Reshaping an antibody against acyl-CoA binding protein 4

The surface we care about on acyl-CoA binding protein 4 was a patch of helices and adjoining loops, with glutamates near the amino terminus, several lysines, and a cluster of aromatic side chains. An antibody Fv covered it. Every structure and outcome here was computed, and none was measured in an experiment.

The target sequence: MVSFEEAAELAKNFSKKPTDSEFLEFYGLFKQATVGDVNIDKPGILDLKKKAMYEAWNAHKGLSKDAAKEAYVKVYEKYAPKYA

The starting antibody: VH: EVQLLESGGGLVQPGGSLRLSCAASGFTVKDSNMSWVRQAPGKGLEWVSSIDGFYEDIYYADSVKGRFTISRDNSKNTLYLQMNSLRAEDTAVYYCARFVPLPGKSGSKSYVWGQGTTVTVSS VL: QAVLTQPASLSASPGASASLTCTLRSGISVGDFSIYWYQQKPGSPPQYLLRYYSDSLKQQGSGVPSRFSGSKDASANAGILLISGLQSEDEADYYCMILHDTPYVFGGGTKLTVL

Co-folded model of the target and the binder:
Amino acid sequence: MVSFEEAAELAKNFSKKPTDSEFLEFYGLFKQATVGDVNIDKPGILDLKKKAMYEAWNAHKGLSKDAAKEAYVKVYEKYAPKYA
Amino acid sequence: EVQLLESGGGLVQPGGSLRLSCAASGFTVKDSNMSWVRQAPGKGLEWVSSIDGFYEDIYYADSVKGRFTISRDNSKNTLYLQMNSLRAEDTAVYYCARFVPLPGKSGSKSYVWGQGTTVTVSS
Amino acid sequence: QAVLTQPASLSASPGASASLTCTLRSGISVGDFSIYWYQQKPGSPPQYLLRYYSDSLKQQGSGVPSRFSGSKDASANAGILLISGLQSEDEADYYCMILHDTPYVFGGGTKLTVL
């Protein structure tokens, strides 16, 4: 099992682009793991991409950085056979 | 044939501004992790700024925050570095780069450095 | 404290081996990172050599001879670039790099002299 640092690097460099839903699984956990709880205002309704990213991050509110790192590695392992 | 071609370097006085351009061919800037890396005369490599193709986040070295702005124009497949409030210590060769190759055997040559453009900040 | 520390210079004889170190500061562990290595010759941009995370997760740069290899010394908290069978064209500056919670971080570089 690779470290969070390695998994994050490998996901940024997948050979194929994940679907939007798959991207959001990575994104939400990456922000929780590196920043912690969501610290920005909720985006306006018209910016659907930023809203989806905010919601993916906010869904992990309260999860510790270490727990988010572990969860991120599991998401990486789920998708690595398809994309790496 | 993957290429990066920097332009926009030159001589500028302290406090001045320059905009560097980096035209990419053979790959799409939008989907790539793109960076500016500089090297002062006789010194080592210093990462300056990156735009993350995956998360679309933008990052700056502490030494340039608030003065430099990285951006891209996806229709022109071009990366930019707007440099304001230039100082003597900003004198360097500036490289545009995708210097982290994709993983695996097929990605072992998915990196590229430009030849660099020289910025000289001098009164 | 610098994130990555490399010795400023190293000398070795033709045909010998050179072992270039890239030491991570306390508080971060070499086991957690891919260590990237770049070669730079005078007047040229850097060139990617290889990446090493583990024996099962590594990558050789295209066209980079197999006499260049990566490893880690966990007790020293360091990445290692080994160049065996040194040739005069290996005389260059060598930089290590890691992806450390963005941004990217380069070492200060090692000037390798072959004499």
């Amino acid at each position: 099992m690779v470290s969070f640092e390695e998994a994050a690097e490998l996901a940024k460099n997948f050979s194929k682009k994940p679907t939007d839903s798959e991207f959001l699984e990575f994104y939400g956990l990456f922000k929780q793991a590196t920043v912690g709880d969501v610290n920005i205002d909720k985006p306006g309704i018209l910016d659907l991409k930023k809203k989806a990213m905010y919601e993916a991050w906010n869904a992990h509110k309260g999860l510790s950085k270490d727990a988010a790192k572990e969860a991120y590695v599991k998401v990486y392992e789920k998708y690595a056979p398809k994309y790496a | 044939e993957v290429q990066l071609l920097e332009s926009g370097g030159g001589l500028v006085q302290p406090g001045g501004s320059l905009r560097l351009s980096c035209a990419a061919s053979g790959f799409t800037v939008k989907d790539s992790n793109m960076s500016w890396v500089r090297q002062a005369p006789g010194k080592g490599l210093e990462w300056v700024s990156s735009i993350d193709g995956f998360y679309e986040d933008i990052y700056y070295a502490d030494s340039v925050k608030g003065r430099f702005t990285i951006s891209r124009d996806n229709s022109k497949n071009t990366l930019y570095l707007q440099m304001n409030s230039l100082r003597a210590e900003d004198t360097a060769v500036y490289y545009c780069a995708r210097f982290v190759p994709l993983p695996g055997k097929s990605g072992s040559k998915s990196y590229v450095w430009g030849q660099g453009t020289t910025v000289t900040v001098s009164s | 404290q610098a994130v990555l520390t490399q010795p400023a210079s190293l000398s070795a004889s033709p045909g010998a081996s050179a072992s270039l170190t890239c030491t991570l500061r306390s508080g971060i562990s070499v086991g957690d990172f891919s260590i990237y290595w770049y070669q730079q010759k005078p007047g040229s941009p850097p060139q990617y050599l290889l990446r090493y995370y583990s024996d099962s997760l590594k990558q050789q740069g295209s066209g980079v001879p197999s006499r260049f290899s990566g490893s880690k010394d966990a007790s020293a908290n360091a990445g290692i670039l080994l160049i065996s069978g040194l040739q005069s064209e290996d005389e260059a500056d060598y930089y290590c790099m890691i992806l450390h919670d963005t941004p990217y971080v380069f070492g200060g570089g090692t000037k390798l002299t072959v004499l």

I'll mark antibody residues HC or LC, for heavy or light chain, numbered sequentially along each; unmarked residues belong to the target. At the start, the light chain faced the acidic E5, E6 and E9. CDR-H2 set HC F54 and HC Y55 against the aromatic cluster and paired carboxylates with K12, K31 and K49, while CDR-H3 lay against L10 and N13. Each candidate was built on the best design so far, the baseline, and compared with it.

Bearing LC Y53→R, the antibody was predicted to bind less strongly. This CDR-L2 tyrosine had rested against V2 and E6 and hydrogen-bonded to the backbone of S3. The candidate could not be placed reliably, so I can only infer that a positive charge near E6 was no substitute for the ring.

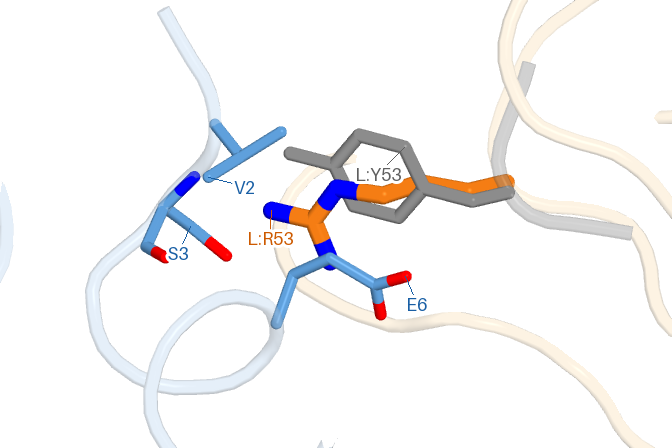
LC Y53→R overlaid on the earlier pose, with the old side chain gray, the new one orange, and target residues V2, S3 and E6 blue. In every panel, a dashed line is a polar contact in that particular model; the discussion ignores those that don't recur across predictions.

When LC R51→Y was introduced, the modelled complex was far weaker. This framework arginine had no steady target contact, and the candidate had no dependable pose, so contacts did not explain the drop. Losing positive charge near E6 and E9 may have mattered.

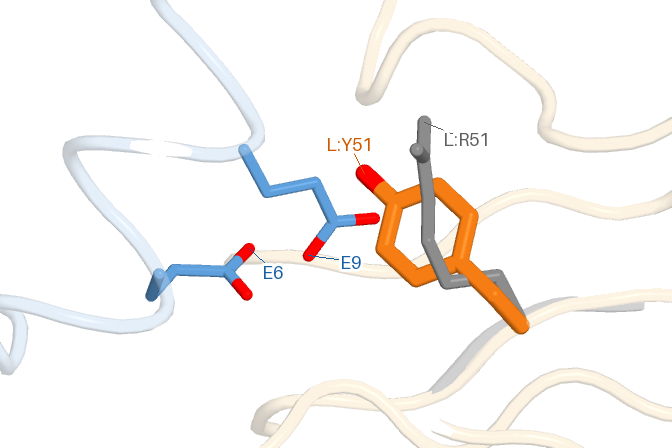
LC R51→Y overlaid on the earlier pose, with target E6 and E9.

If you made HC Y55→F, predicted binding went down sharply. The tyrosine had nestled among K12, F23, F26, Y27 and F30 and hydrogen-bonded to Y72. Phenylalanine lacks only the hydroxyl, which suggests that this polar anchor mattered, although the candidate's placement was uncertain.

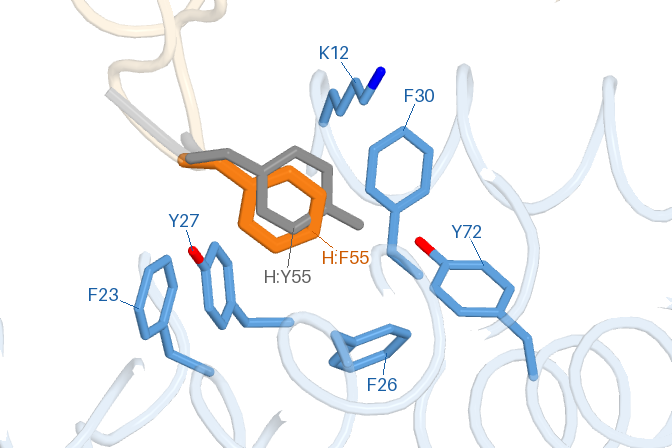
HC Y55→F with target K12, F23, F26, Y27, F30 and Y72.

Against the same baseline, HC Y55→F together with LC S34→R was computed to be far worse. The CDR-L1 serine had hydrogen-bonded to E6 through both backbone and side chain. No trustworthy pose emerged. Arginine evidently did not rescue the missing hydroxyl, but its own effect could not be separated.

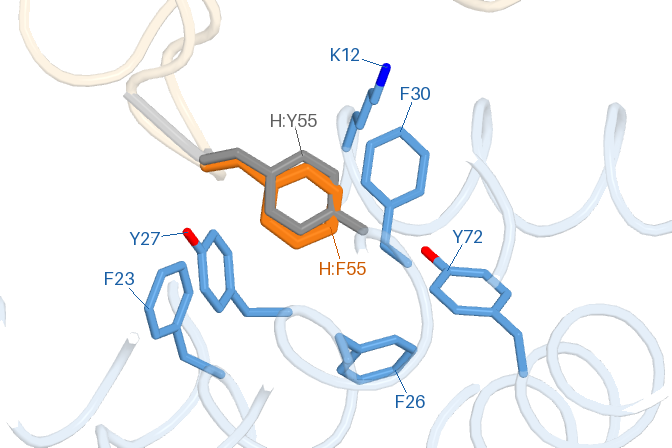
HC Y55→F from the double mutant, with target K12, F23, F26, Y27, F30 and Y72.

HC P103→L was predicted to enhance affinity, and it gave a new baseline. The CDR-H3 proline had touched L10 and N13. Leucine kept both, reached F14 and A84, and formed a backbone-to-backbone hydrogen bond with N13. Its longer reach and freer backbone plausibly helped, even though HC Y55 lost contact with F23, F26 and Y27.

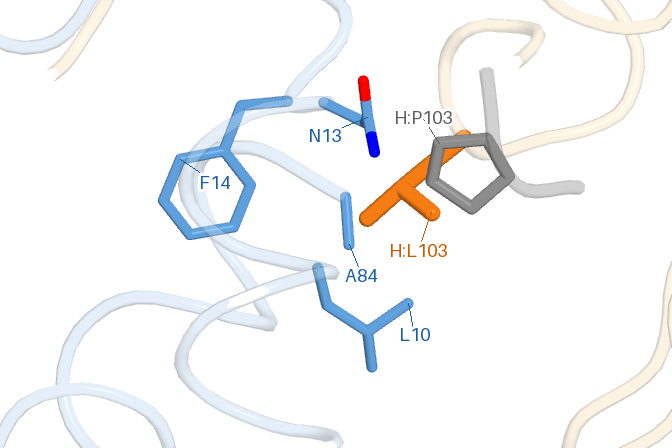
HC P103→L with target L10, N13, F14 and A84.

With HC F54→I and HC E56→G, predicted binding came out far weaker than for the baseline. The phenylalanine had filled a site around A11, K12 and P18, and the glutamate had formed a salt bridge with K49. The candidate found no convincing placement. Losing the broad ring, the charge pair, or both could have been responsible.

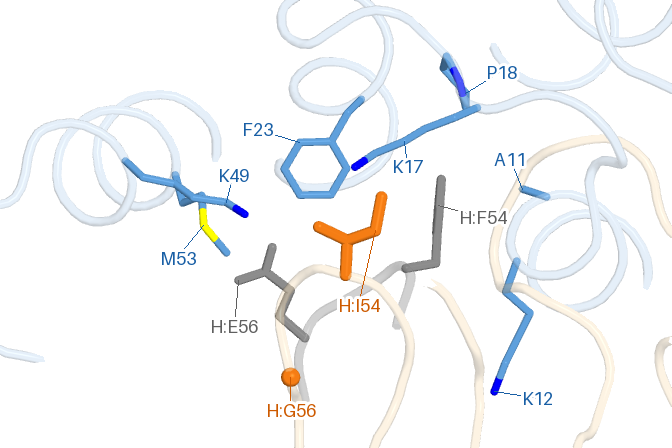
HC F54→I and HC E56→G overlaid on the earlier pose, with target residues including A11, K12, P18 and K49.

Bearing HC D57→E and LC D101→N, the antibody was expected to bind more strongly, and both mutations were carried forward. The longer CDR-H2 glutamate kept the salt bridge to K31 and added a hydrogen bond to Y27. The CDR-L3 position had no steady contact before or after, though removing a negative charge might suit the acidic patch. Elsewhere, LC R51 gained a salt bridge to E6 and LC Y104 a hydrogen bond to K12, while HC N33 lost one to N13. Neither mutation could be credited alone.

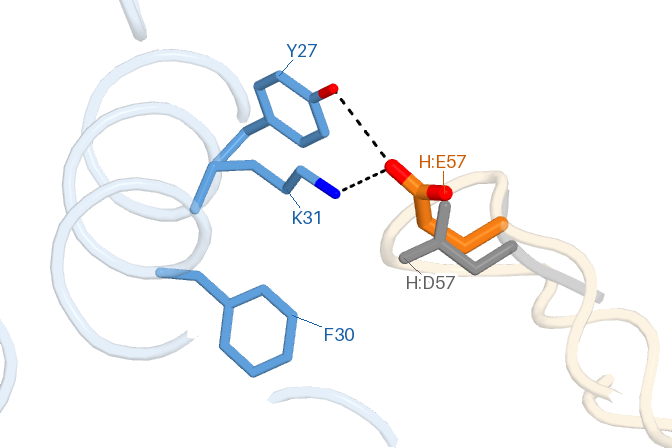
HC D57→E with target Y27, F30 and K31.

When HC F54→M was introduced, the predicted complex was weaker. The ring had contacted A11, K12, P18 and F26, whereas methionine lay against only F23 and F26. Hydrogen bonds from HC Y55 to the A8 backbone and from LC Y104 to K12 also disappeared. A flexible hydrophobic chain apparently filled this site less well than a flat ring.

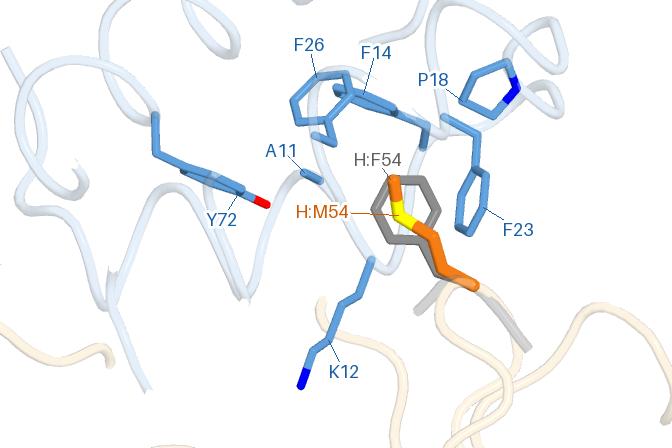
HC F54→M with target residues including A11, K12, P18, F23 and F26.

If you made LC Y36→R, computed binding went up, and this became the baseline. The CDR-L1 tyrosine had leaned on E9 and hydrogen-bonded to it; arginine made a salt bridge instead, probably a better match for that carboxylate. HC E56 also gained contact with M53, HC V100 with K12 and HC P101 with N13, while HC L103 let go of L10 and N13.

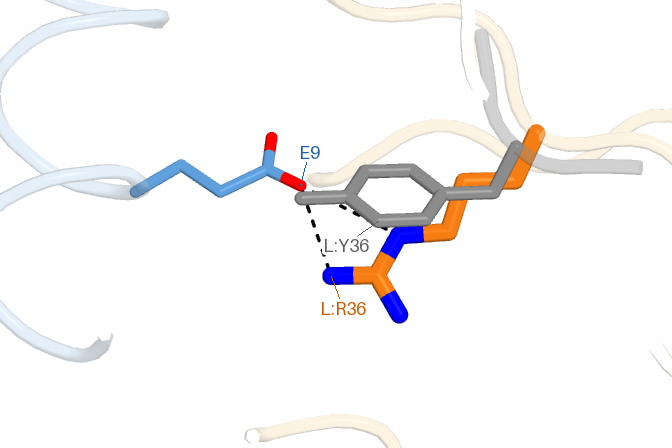
LC Y36→R with target E9.

Set against that baseline, HC L103→R was predicted to be roughly equivalent, so leucine stayed. By then leucine rested on K16, and arginine spread along S15, K16 and K17. LC Y53 gained a hydrogen bond to S3, and HC E56 lost M53. Placing a positive charge beside lysines may have offset the wider contact.

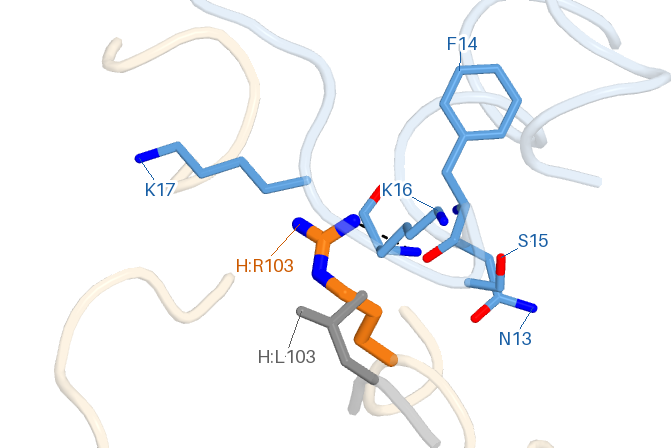
HC L103→R with target N13, F14, S15, K16 and K17.

HC G53→K was about neutral for modelled affinity and was not kept. Neither glycine nor lysine at this CDR-H2 position held a steady contact, although neighbouring HC F54 picked up F14. There seemed to be room for a long side chain, but no partner for it.

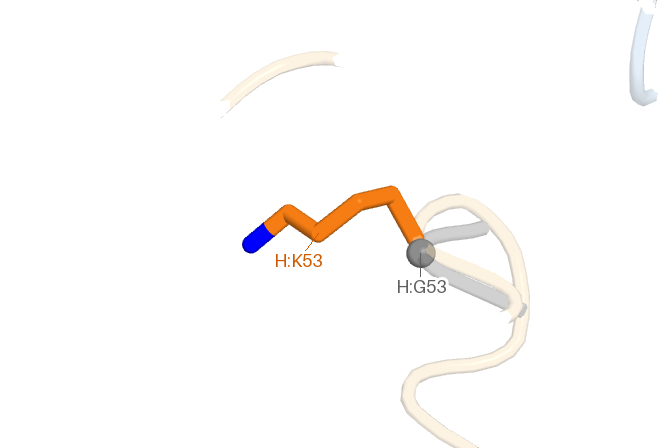
HC G53→K, with no target residue close enough to draw.

With HC D52→Q, computed binding came out much weaker than for the baseline. The CDR-H2 aspartate had formed a salt bridge with K12, which the neutral glutamine only grazed. The antibody shifted, and HC F54 lost A11, K12 and P18. That charge pair probably also helped to seat the nearby ring.

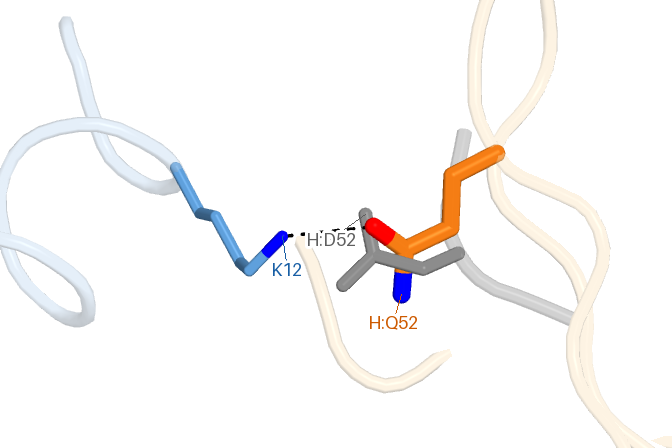
HC D52→Q with target K12.

Bearing LC F33→Y, the antibody bound with essentially unchanged predicted strength, and phenylalanine stayed. Either ring at this CDR-L1 position lay against E5, and the added hydroxyl found no evident partner.

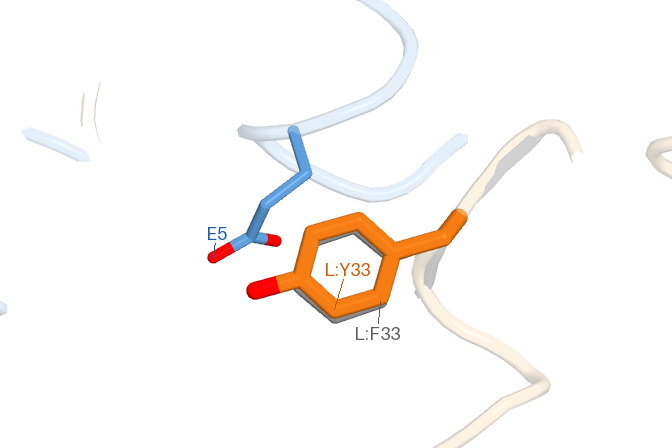
LC F33→Y with target E5.

When LC P103→K was introduced, the modelled complex was tighter, and the mutation joined the baseline. Neither residue at this CDR-L3 position touched the target consistently, so contacts left the gain unexplained. Longer-range attraction to the glutamates or a change in loop flexibility might have contributed.

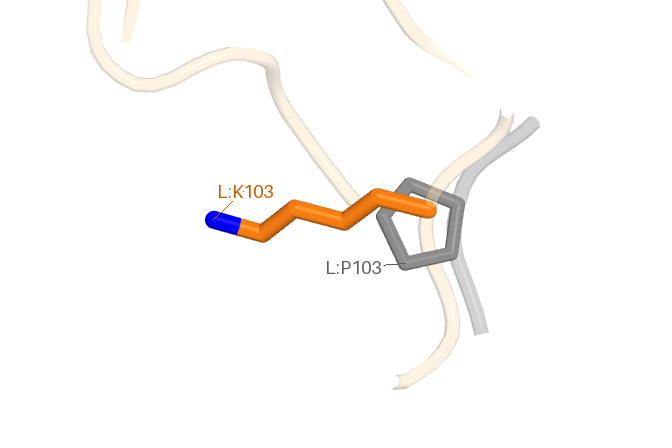
LC P103→K, with no target residue near enough to draw.

If you made HC L103→Q, expected binding stayed about where it was, and leucine was retained. In this baseline, leucine only brushed N13, F14, S15 and K17. Glutamine lay against K16 and hydrogen-bonded to its backbone, but may simply have traded a bond to water for a bond to protein.

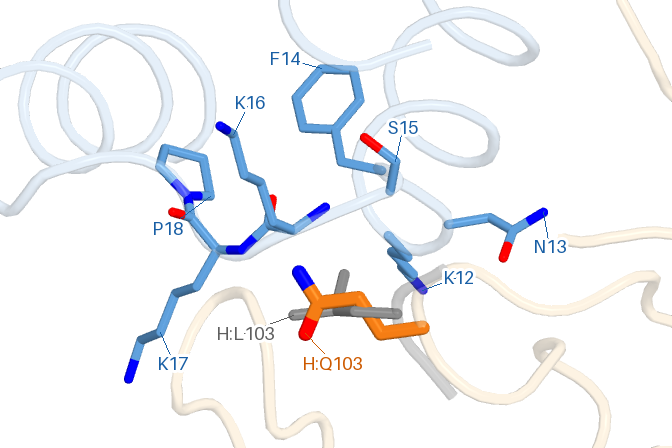
HC L103→Q with the target stretch from K12 to P18.

The best design overall therefore carried HC D57→E, HC P103→L, LC Y36→R, LC D101→N and LC P103→K. It was predicted to bind far better than the starting antibody, with a confidently modelled interface.

Its sequence: VH: EVQLLESGGGLVQPGGSLRLSCAASGFTVKDSNMSWVRQAPGKGLEWVSSIDGFYEEIYYADSVKGRFTISRDNSKNTLYLQMNSLRAEDTAVYYCARFVPLLGKSGSKSYVWGQGTTVTVSS VL: QAVLTQPASLSASPGASASLTCTLRSGISVGDFSIRWYQQKPGSPPQYLLRYYSDSLKQQGSGVPSRFSGSKDASANAGILLISGLQSEDEADYYCMILHNTKYVFGGGTKLTVL

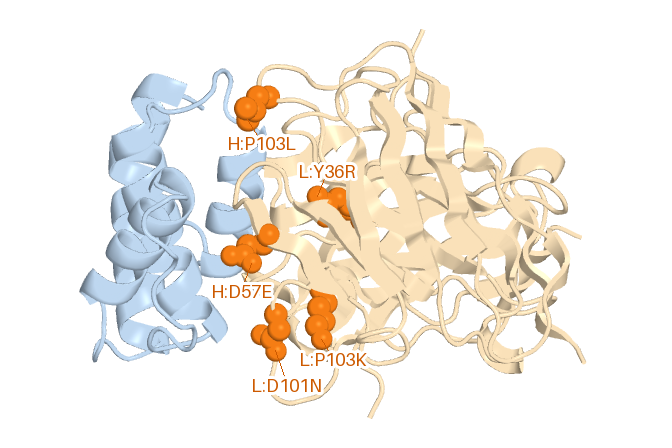
The whole final complex, with the target pale blue, the antibody pale orange, and side chains that differ from the start as orange spheres.

So what did this target want from a binder? In CDR-H2, the predictions favored an aromatic core flanked by acids: phenylalanine at HC 54 against A11, K12, P18 and F26, and tyrosine at HC 55 hydrogen-bonding to Y72 and the A8 backbone. Around them, aspartate at HC 52 paired with K12, and glutamates at HC 56 and HC 57 with K49 and K31, though those two positions were never changed alone.

On the light chain, they favored positive charge facing the glutamates, with arginine at LC 36 for E9 and at LC 51 for E6, along with tyrosine at LC 53 by the amino terminus and, less explicably, lysine at LC 103. HC 103 was permissive: leucine outperformed proline, and arginine and glutamine did about as well as leucine. HC 53 and LC 33 tolerated the mutations tried without benefit.

The predictions argued against removing the HC Y55 hydroxyl, neutralizing HC D52 or LC R51, and giving up the rings of HC F54 or LC Y53. And a nearby glutamate was not reason enough to add arginine: the same swap from tyrosine helped predicted binding at LC 36 and hurt it at LC 53.